# Side-chain replacements in an antibody Fv directed at the toxin RelE

The site addressed on RelE, an addiction module toxin from Alphaproteobacteria, posed a mixed chemical problem. Its helices placed hydrophobic side chains among acidic ones, next to a strand with accessible backbone groups. A binder had to cover the nonpolar surface while accommodating polar groups that are costly to strip of water.

Target sequence: MRVIWAPAALRDIDLIYTYVMAFNPDAAVHLAERLLVTGESLGELPERGRPISGDRRELLIVWPYIIRYRIDGDEVRIMRVRHGRRMPLP

Starting Fv: VH: EVQLVQSGAEVKKPGSSVKVSCKASGYTFTSYHMHWVRQAPGQGLEWIGEIYPGNGKTNYNQKFKDRATLTVDKSTSTAYMELSSLRSEDTAVYYCARPTGQFNYFFGFAIWGQGTLVTVSS VL: DIQMTQSPSSVSASVGDRVTITCKASQGVSIFRAWYQQKPGKSPKLLIYAAHLRASGVPSRFSDSGSGTDFTLTISSLQPEDFATYFCQQYKNGQYTFGGGTKVEIK

Predicted complex (target, then binder):
Amino acid sequence: MRVIWAPAALRDIDLIYTYVMAFNPDAAVHLAERLLVTGESLGELPERGRPISGDRRELLIVWPYIIRYRIDGDEVRIMRVRHGRRMPLP
Amino acid sequence: EVQLVQSGAEVKKPGSSVKVSCKASGYTFTSYHMHWVRQAPGQGLEWIGEIYPGNGKTNYNQKFKDRATLTVDKSTSTAYMELSSLRSEDTAVYYCARPTGQFNYFFGFAIWGQGTLVTVSS
Amino acid sequence: DIQMTQSPSSVSASVGDRVTITCKASQGVSIFRAWYQQKPGKSPKLLIYAAHLRASGVPSRFSDSGSGTDFTLTISSLQPEDFATYFCQQYKNGQYTFGGGTKVEIK
Repeated sequence: MRVIWAPAALRDIDLIYTYVMAFNPDAAVHLAERLLVTGESLGELPERGRPISGDRRELLIVWPYIIRYRIDGDEVRIMRVRHGRRMPLP
Repeated sequence: EVQLVQSGAEVKKPGSSVKVSCKASGYTFTSYHMHWVRQAPGQGLEWIGEIYPGNGKTNYNQKFKDRATLTVDKSTSTAYMELSSLRSEDTAVYYCARPTGQFNYFFGFAIWGQGTLVTVSS
Repeated sequence: DIQMTQSPSSVSASVGDRVTITCKASQGVSIFRAWYQQKPGKSPKLLIYAAHLRASGVPSRFSDSGSGTDFTLTISSLQPEDFATYFCQQYKNGQYTFGGGTKVEIK
């Protein structure tokens, strides 16, 4: 499937990167890269995230961050990347 | 308005150095990486390196790391690229460029300076 | 380092033509790629980044398709303002390399 990143999701990653950069520059780069690579993996594994409503899903990837996306025809549309306040590690 | 304004054209002798300036305005200078790219006449684009003005951290193209020095002056929102031991093949237009966003590795270079022609001739 | 091979080096086309420009990377770059347009005497202009995102003000006739090793810029219907030189770029892992360029000329 084609993966489409909404501008808001890219800006979410930019803000996360900027926040972490203030504390740990190496971790900031690694985290942003992992979020992007993981989001792209949804093209191969679109049902990897758990359903939340309708066509929308959430992928828990790097605790505590969540990738929110939906499957729309033959596209995966990544809508937001956010901090999951109540997402414990497995 | 976000702008990058570069210093004027320079003519240099082989073996000398050149220092090109890039003055940023319209955004928070310390929050975005600054990149330097050159283009020889009739040729493609070649990345020289980058600097993060917030902490001065640099990353160079291996080809240039022994001759290029990237610096910033945060008080004037100005980035500098110095290239030493100039050769005739260093004749090029030199550009500064800024990414679309603060996460350097995701965004392309959206904002470019006007370019600075450096001519190296005897 | 990741090498970028861009083809063709030039193409002659007419207004309304579909134009395709191909880049091949020596290793996969995933979404970490961009396309630029450059007119004579001007700075490059970002067209597409992150494989599929058009920069602000870039019309929808410009698109990227393909894989992380073989990808294509398509201009679906060439306009008079599209006669320019085009460059691909990869930026995976903090390394930045450009393709050699493709000059799109009026036929």

Residues are numbered sequentially along each chain, and those without a heavy or light label belong to the target. All structures and changes in binding were computed by a predictive model, and none was measured experimentally.

Initially, heavy CDR-H3 lay against the helices around L10, D14, Y17 and L36. Light CDR-L1 met L36 and E40, and light CDR-L2 reached the strand from V3 to W5. Each variant was compared with the reference, the best design up to that point.

## Heavy F107R + light H52L

Heavy F107 rested against L10 and D14, while light H52 touched I4 and W5 and hydrogen-bonded to the backbone of V3 and W5. Replacing both gave a predicted loss. No reliable pose emerged, although removing nonpolar cover or backbone bonds could each have contributed.

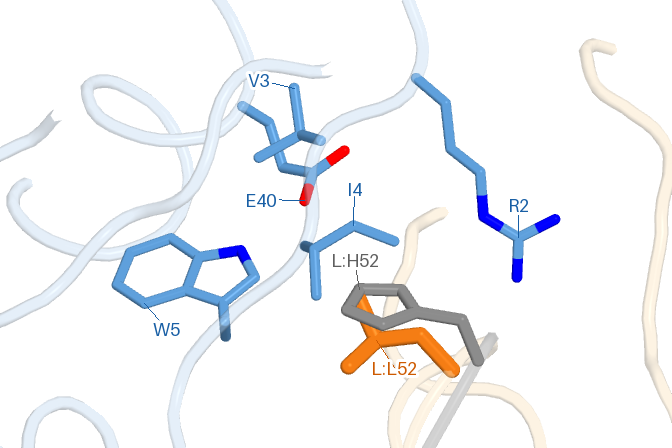
Light H52L, laid onto the reference pose near V3, I4 and W5, with the old side chain gray, the new one orange and target residues blue. The close-ups each come from a single predicted structure, whose polar contacts are dashed; the discussion ignores those that don't recur across predictions.

## Heavy G101S + light F32W

Heavy G101 grazed D14, and light F32 lay against L36. The variant was a poorer predicted binder and could not be placed confidently. Both replacements added bulk, so crowding at either position was plausible.

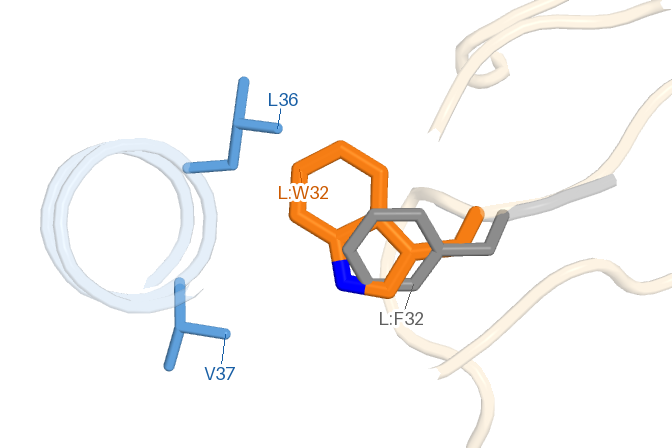
Light F32W beside L36 and V37.

## Heavy F106L + light F32Y

Both phenylalanines contacted L36, and heavy F106 also reached L10. This variant was expected to be a stronger binder and became the reference. Heavy L106 fitted among L10, I13, D14 and L36, light Y32 retained L36, and light S30 gained a hydrogen bond to E40, although neighbouring CDR-H3 residues lost some contacts. Leucine may have suited the helical surface better than a flat ring, but its contribution was not isolated.

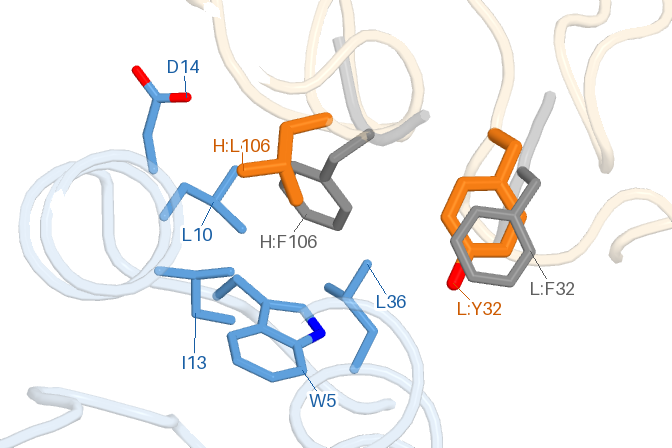
Heavy F106L + light F32Y among W5, L10, I13, D14 and L36.

## Heavy Q102H + light L53Y

Heavy Q102 touched Y17 and hydrogen-bonded to T18 and, through its backbone, to D14; light L53 covered P7 and L10. Predicted binding was essentially unchanged, so the reference stood. Heavy H102 kept the D14 bond but lost T18. Light Y53 bonded to the W5 backbone as light H52 let go of it, suggesting an even exchange.

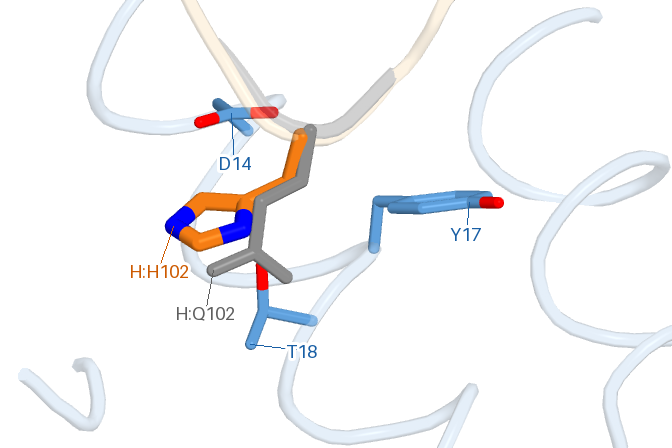
Heavy Q102H with D14, Y17 and T18.

## Heavy Q102H + light I31Y

Heavy Q102, the partner of D14, Y17 and T18, was next replaced alongside light I31, which only brushed W5 and E40. The variant was level with the reference by the score and was not retained. Histidine again lost T18, while light Y31 met E40 and bonded to the V3 backbone. The T18 bond therefore appeared dispensable, or readily offset.

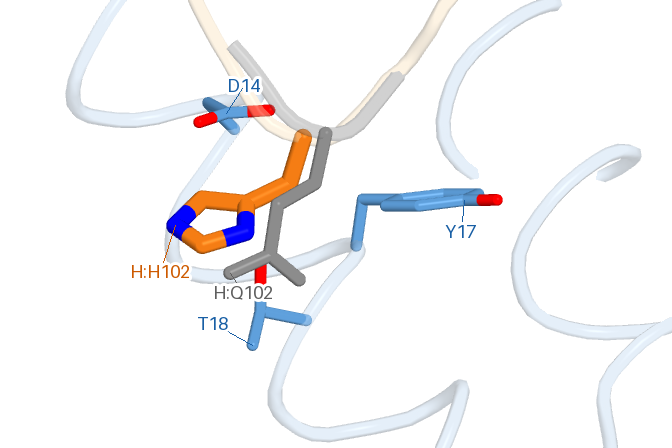
Heavy Q102H near D14, Y17 and T18.

## Heavy Y105P

Heavy Y105, which leaned on E33, was changed to proline. A large predicted loss followed, with no dependable pose. Proline restricts the backbone and lacks an amide hydrogen, so it probably disturbed the shape of CDR-H3.

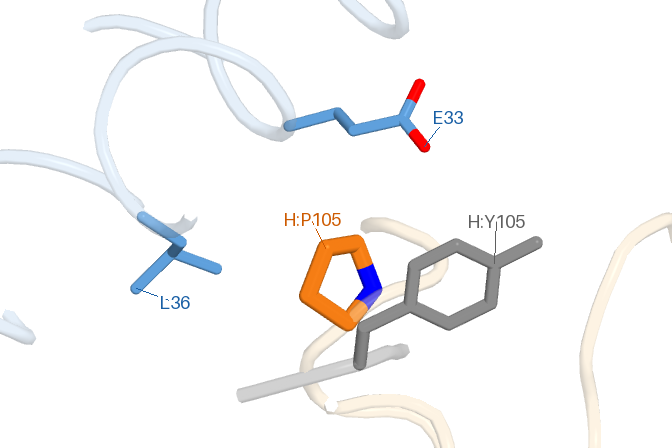
Heavy Y105P beside E33 and L36.

## Heavy F103V + heavy L106I

Heavy F103 contacted Y17 and A32 and bonded through its backbone to D14; heavy L106 sat among L10, I13, D14 and L36. The variant was far inferior by the score, and its placement was uncertain. Branching close to the backbone may have strained the loop, and valine lacked the ring's reach, but the effects could not be separated.

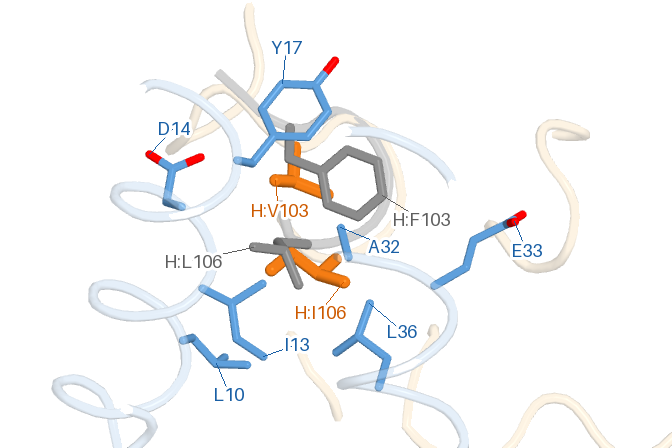
Heavy F103V + heavy L106I with L10, I13, D14, Y17, A32 and L36.

## Light N93G

Light N93, in CDR-L3, had no persistent contact with the target. Glycine made no appreciable difference to predicted binding and was not adopted. It made no steady contact either, consistent with a position outside the interface.

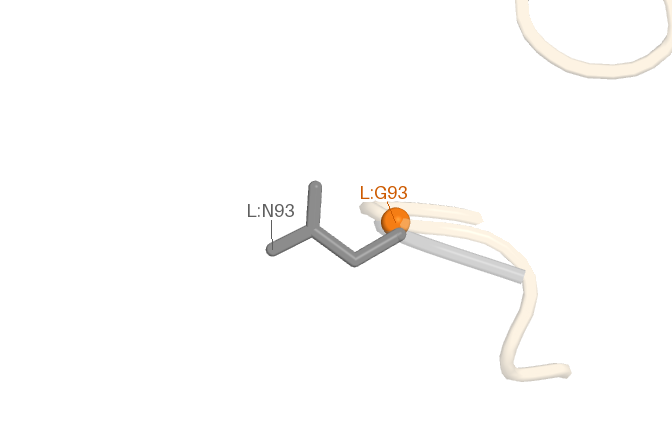
Light N93G, with no target residue close enough to draw.

## Light L53N

Light L53, lying against P7 and L10, was exchanged for the similarly sized but polar asparagine. The result was a much better predicted binder and the new reference. Light N53 kept P7 and hydrogen-bonded to the W5 backbone, while heavy F107 and light Y49 took up contact with L10. The short amide apparently satisfied the strand while leaving L10 to aromatic neighbours.

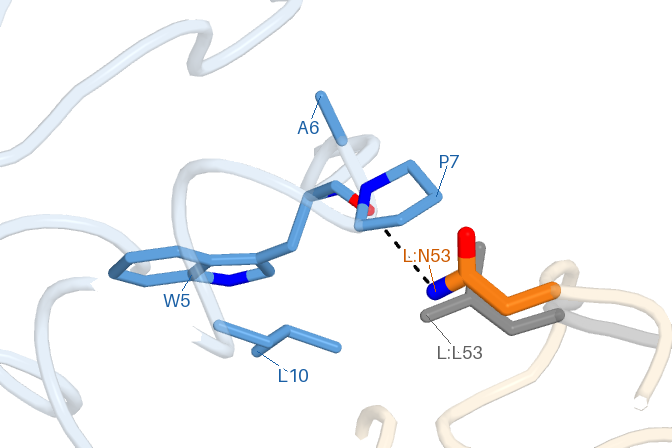
Light L53N with W5, A6, P7 and L10.

## Heavy Y105N + light Y32R

In this reference, heavy Y105 skimmed E33, and light Y32 touched L36 and hydrogen-bonded to E40. Neither gain nor loss was predicted, and the reference was kept. Both new residues engaged E33, heavy N105 by a hydrogen bond and light R32 by a salt bridge. These may have offset the lost tyrosine contacts, along with those of light N53 to W5 and P7 and light Y49 to L10.

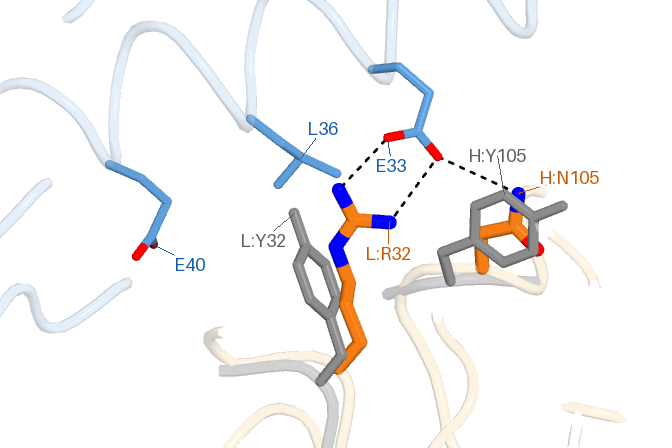
Heavy Y105N + light Y32R near E33, L36 and E40.

## Heavy G101I + light I31Y

Heavy G101 lay at the margin of D14, and light I31 rested on W5. With both enlarged, the Fv was expected to be a much weaker binder, and no convincing pose was found. Light I31Y had been tolerated in another background, so suspicion fell on heavy 101, where the loop may have needed glycine's small size or flexibility.

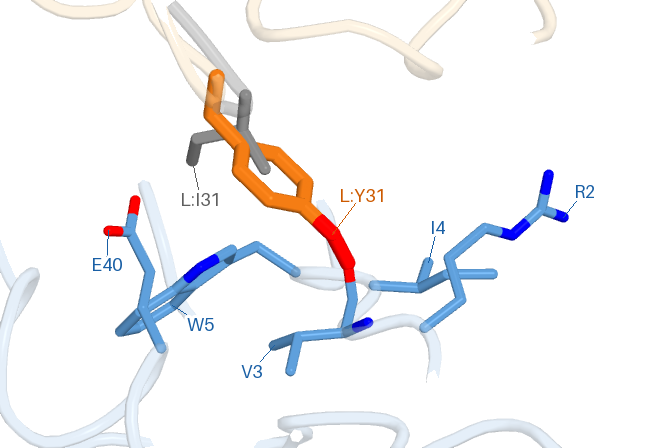
Light I31Y beside V3, I4, W5 and E40.

## Heavy H33M + heavy L106M

Heavy H33, in CDR-H1, scarcely reached Y17, whereas heavy L106 contacted L10, I13, D14 and L36. The methionine pair was inferior by the score. Heavy M106 kept the same partners, heavy M33 had no steady ones, and light Y32 lost E40. A subtle shift in fit was possible, though attributable to neither replacement alone.

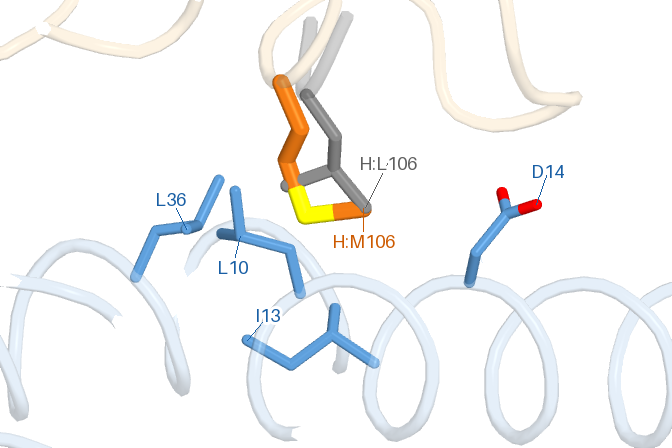
Heavy L106M among L10, I13, D14 and L36.

## Light N53M

Light N53 bonded to the W5 backbone and touched P7. Methionine produced a large predicted loss. It contacted P7 and L10 without the backbone bond, while heavy F107 lost L10 and light Y32 lost E40. This supported the inference that a compact polar group suited the position better than a hydrophobic one.

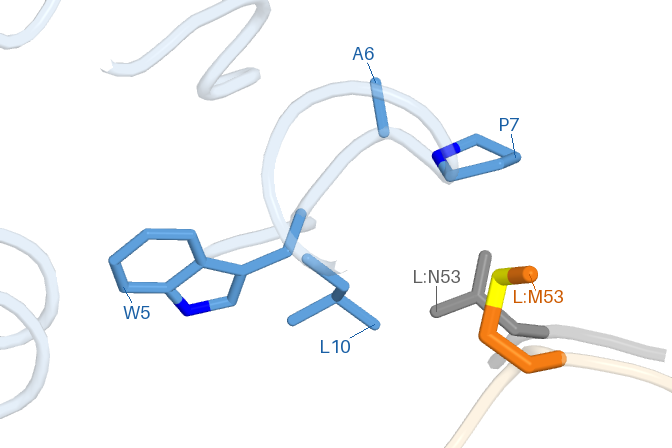
Light N53M with W5, A6, P7 and L10.

## Heavy Y52L + heavy T100G

Heavy Y52, in CDR-H2, lay against M21, and heavy T100 had no lasting target contact. The variant was superior by the score and became the reference. Heavy L52 only grazed M21 and heavy G100 made no steady contact, but heavy F103 gained V29. The contacts explained little; CDR-H3 may have settled more favourably.

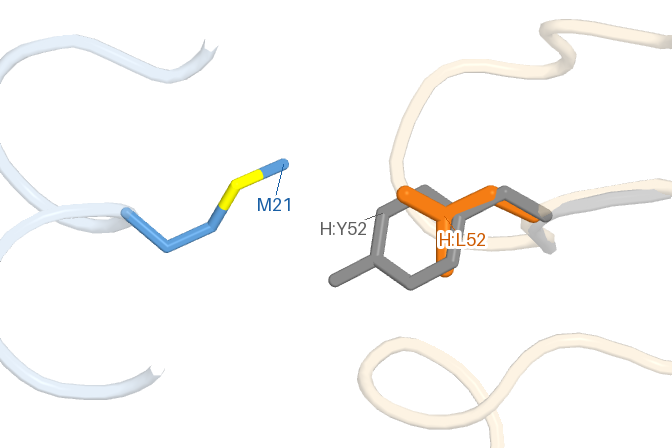
Heavy Y52L beside M21.

## Light I31A + light N53V

Light I31 touched W5, and light N53 met P7 and the W5 backbone. Replacing them yielded a poorer predicted binder. Light V53 kept P7 without the hydrogen bond, and light A31 merely brushed E40; light Y32 also lost E40, and heavy F103 lost V29. A looser hold on W5 was a likely cause.

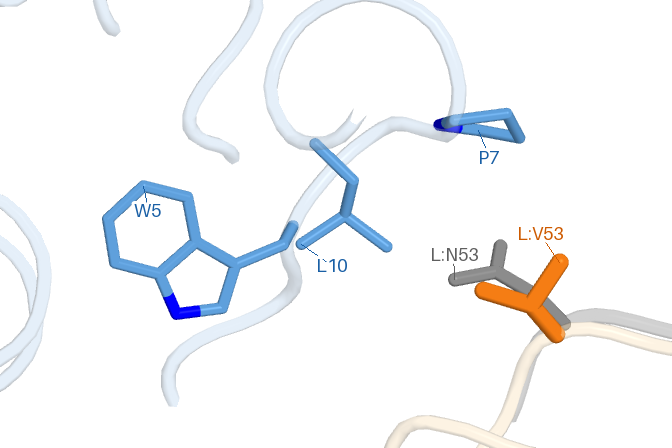
Light N53V near W5, P7 and L10.

## Heavy F107H + light Y32W

Heavy F107 covered L10, R11 and D14, while light Y32 contacted L36 and bonded to E40. The predicted loss was large. Heavy H107 hydrogen-bonded to D14 but left L10 and R11, and heavy L106 lost D14. Light W32 reached W5, L10 and L36 but not E40. The new contacts seemingly could not repay the loss of the phenyl ring, the tyrosine hydroxyl or both.

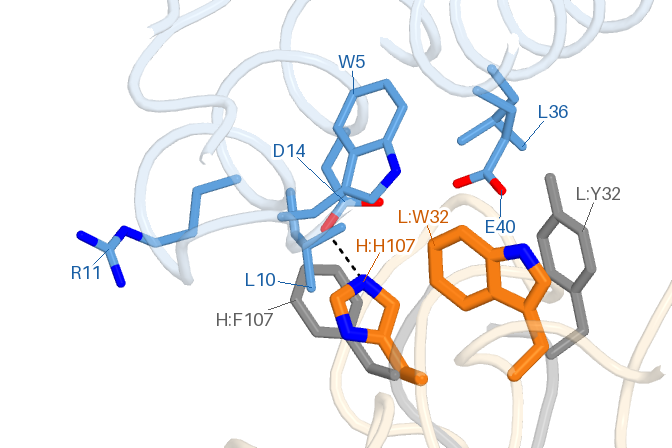
Heavy F107H + light Y32W with W5, L10, R11, D14, L36 and E40.

## Heavy L52I + light H52D

Heavy L52 made glancing contact with M21; light H52 lay along I4 and W5 and bonded to the W5 backbone. This pair was expected to give a weaker binder. Heavy I52 made no steady contact, light D52 only skimmed R2 and I4, and heavy L106 lost D14. Aspartate was probably a poor substitute for the ring against the strand, though it was not tested alone.

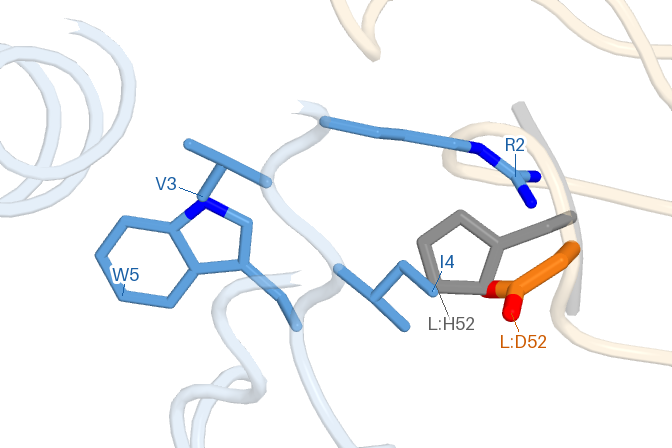
Light H52D beside R2, V3, I4 and W5.

## The resulting design and the preferences of the site

The best design carried heavy Y52L + T100G + F106L and light F32Y + L53N. It was a far better predicted binder than the start, with a confidently modelled interface.

Its sequence: VH: EVQLVQSGAEVKKPGSSVKVSCKASGYTFTSYHMHWVRQAPGQGLEWIGEILPGNGKTNYNQKFKDRATLTVDKSTSTAYMELSSLRSEDTAVYYCARPGGQFNYLFGFAIWGQGTLVTVSS VL: DIQMTQSPSSVSASVGDRVTITCKASQGVSIYRAWYQQKPGKSPKLLIYAAHNRASGVPSRFSDSGSGTDFTLTISSLQPEDFATYFCQQYKNGQYTFGGGTKVEIK

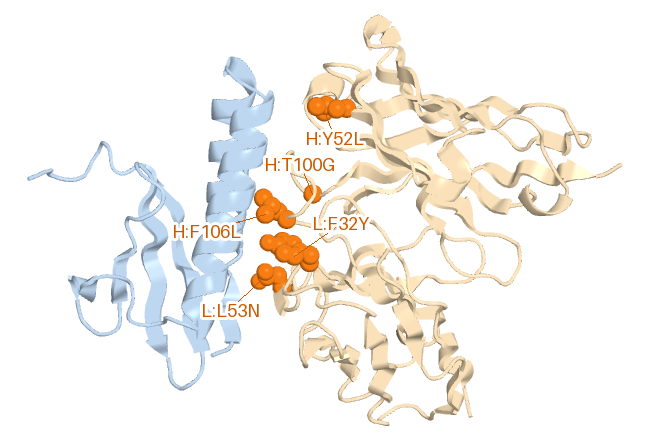
The whole complex, with the target pale blue, the binder pale orange and side chains that differ from the start as orange spheres.

On the helices, the predictions favoured a hydrophobic CDR-H3: heavy F103 against Y17, V29 and A32, heavy L106 among L10, I13 and L36, and heavy F107 over L10 and R11. The backbone of heavy Q102 and heavy F103 supplied hydrogen bonds to D14.

From the light chain, they favoured side chains that combined packing with hydrogen bonding: light H52 and light N53 at the W5 backbone, and light Y32 spanning L36 and E40, assisted by light S30. Arginine at light 32 with asparagine at heavy 105 offered a comparable alternative directed at E33.

The clearest things to avoid were proline at heavy 105 and leucine or methionine at light 53. Paired replacements also argued, less directly, against side chains at heavy 101, β-branching at heavy 103 and 106, polar residues at heavy 107, tryptophan at light 32 and removal of light H52.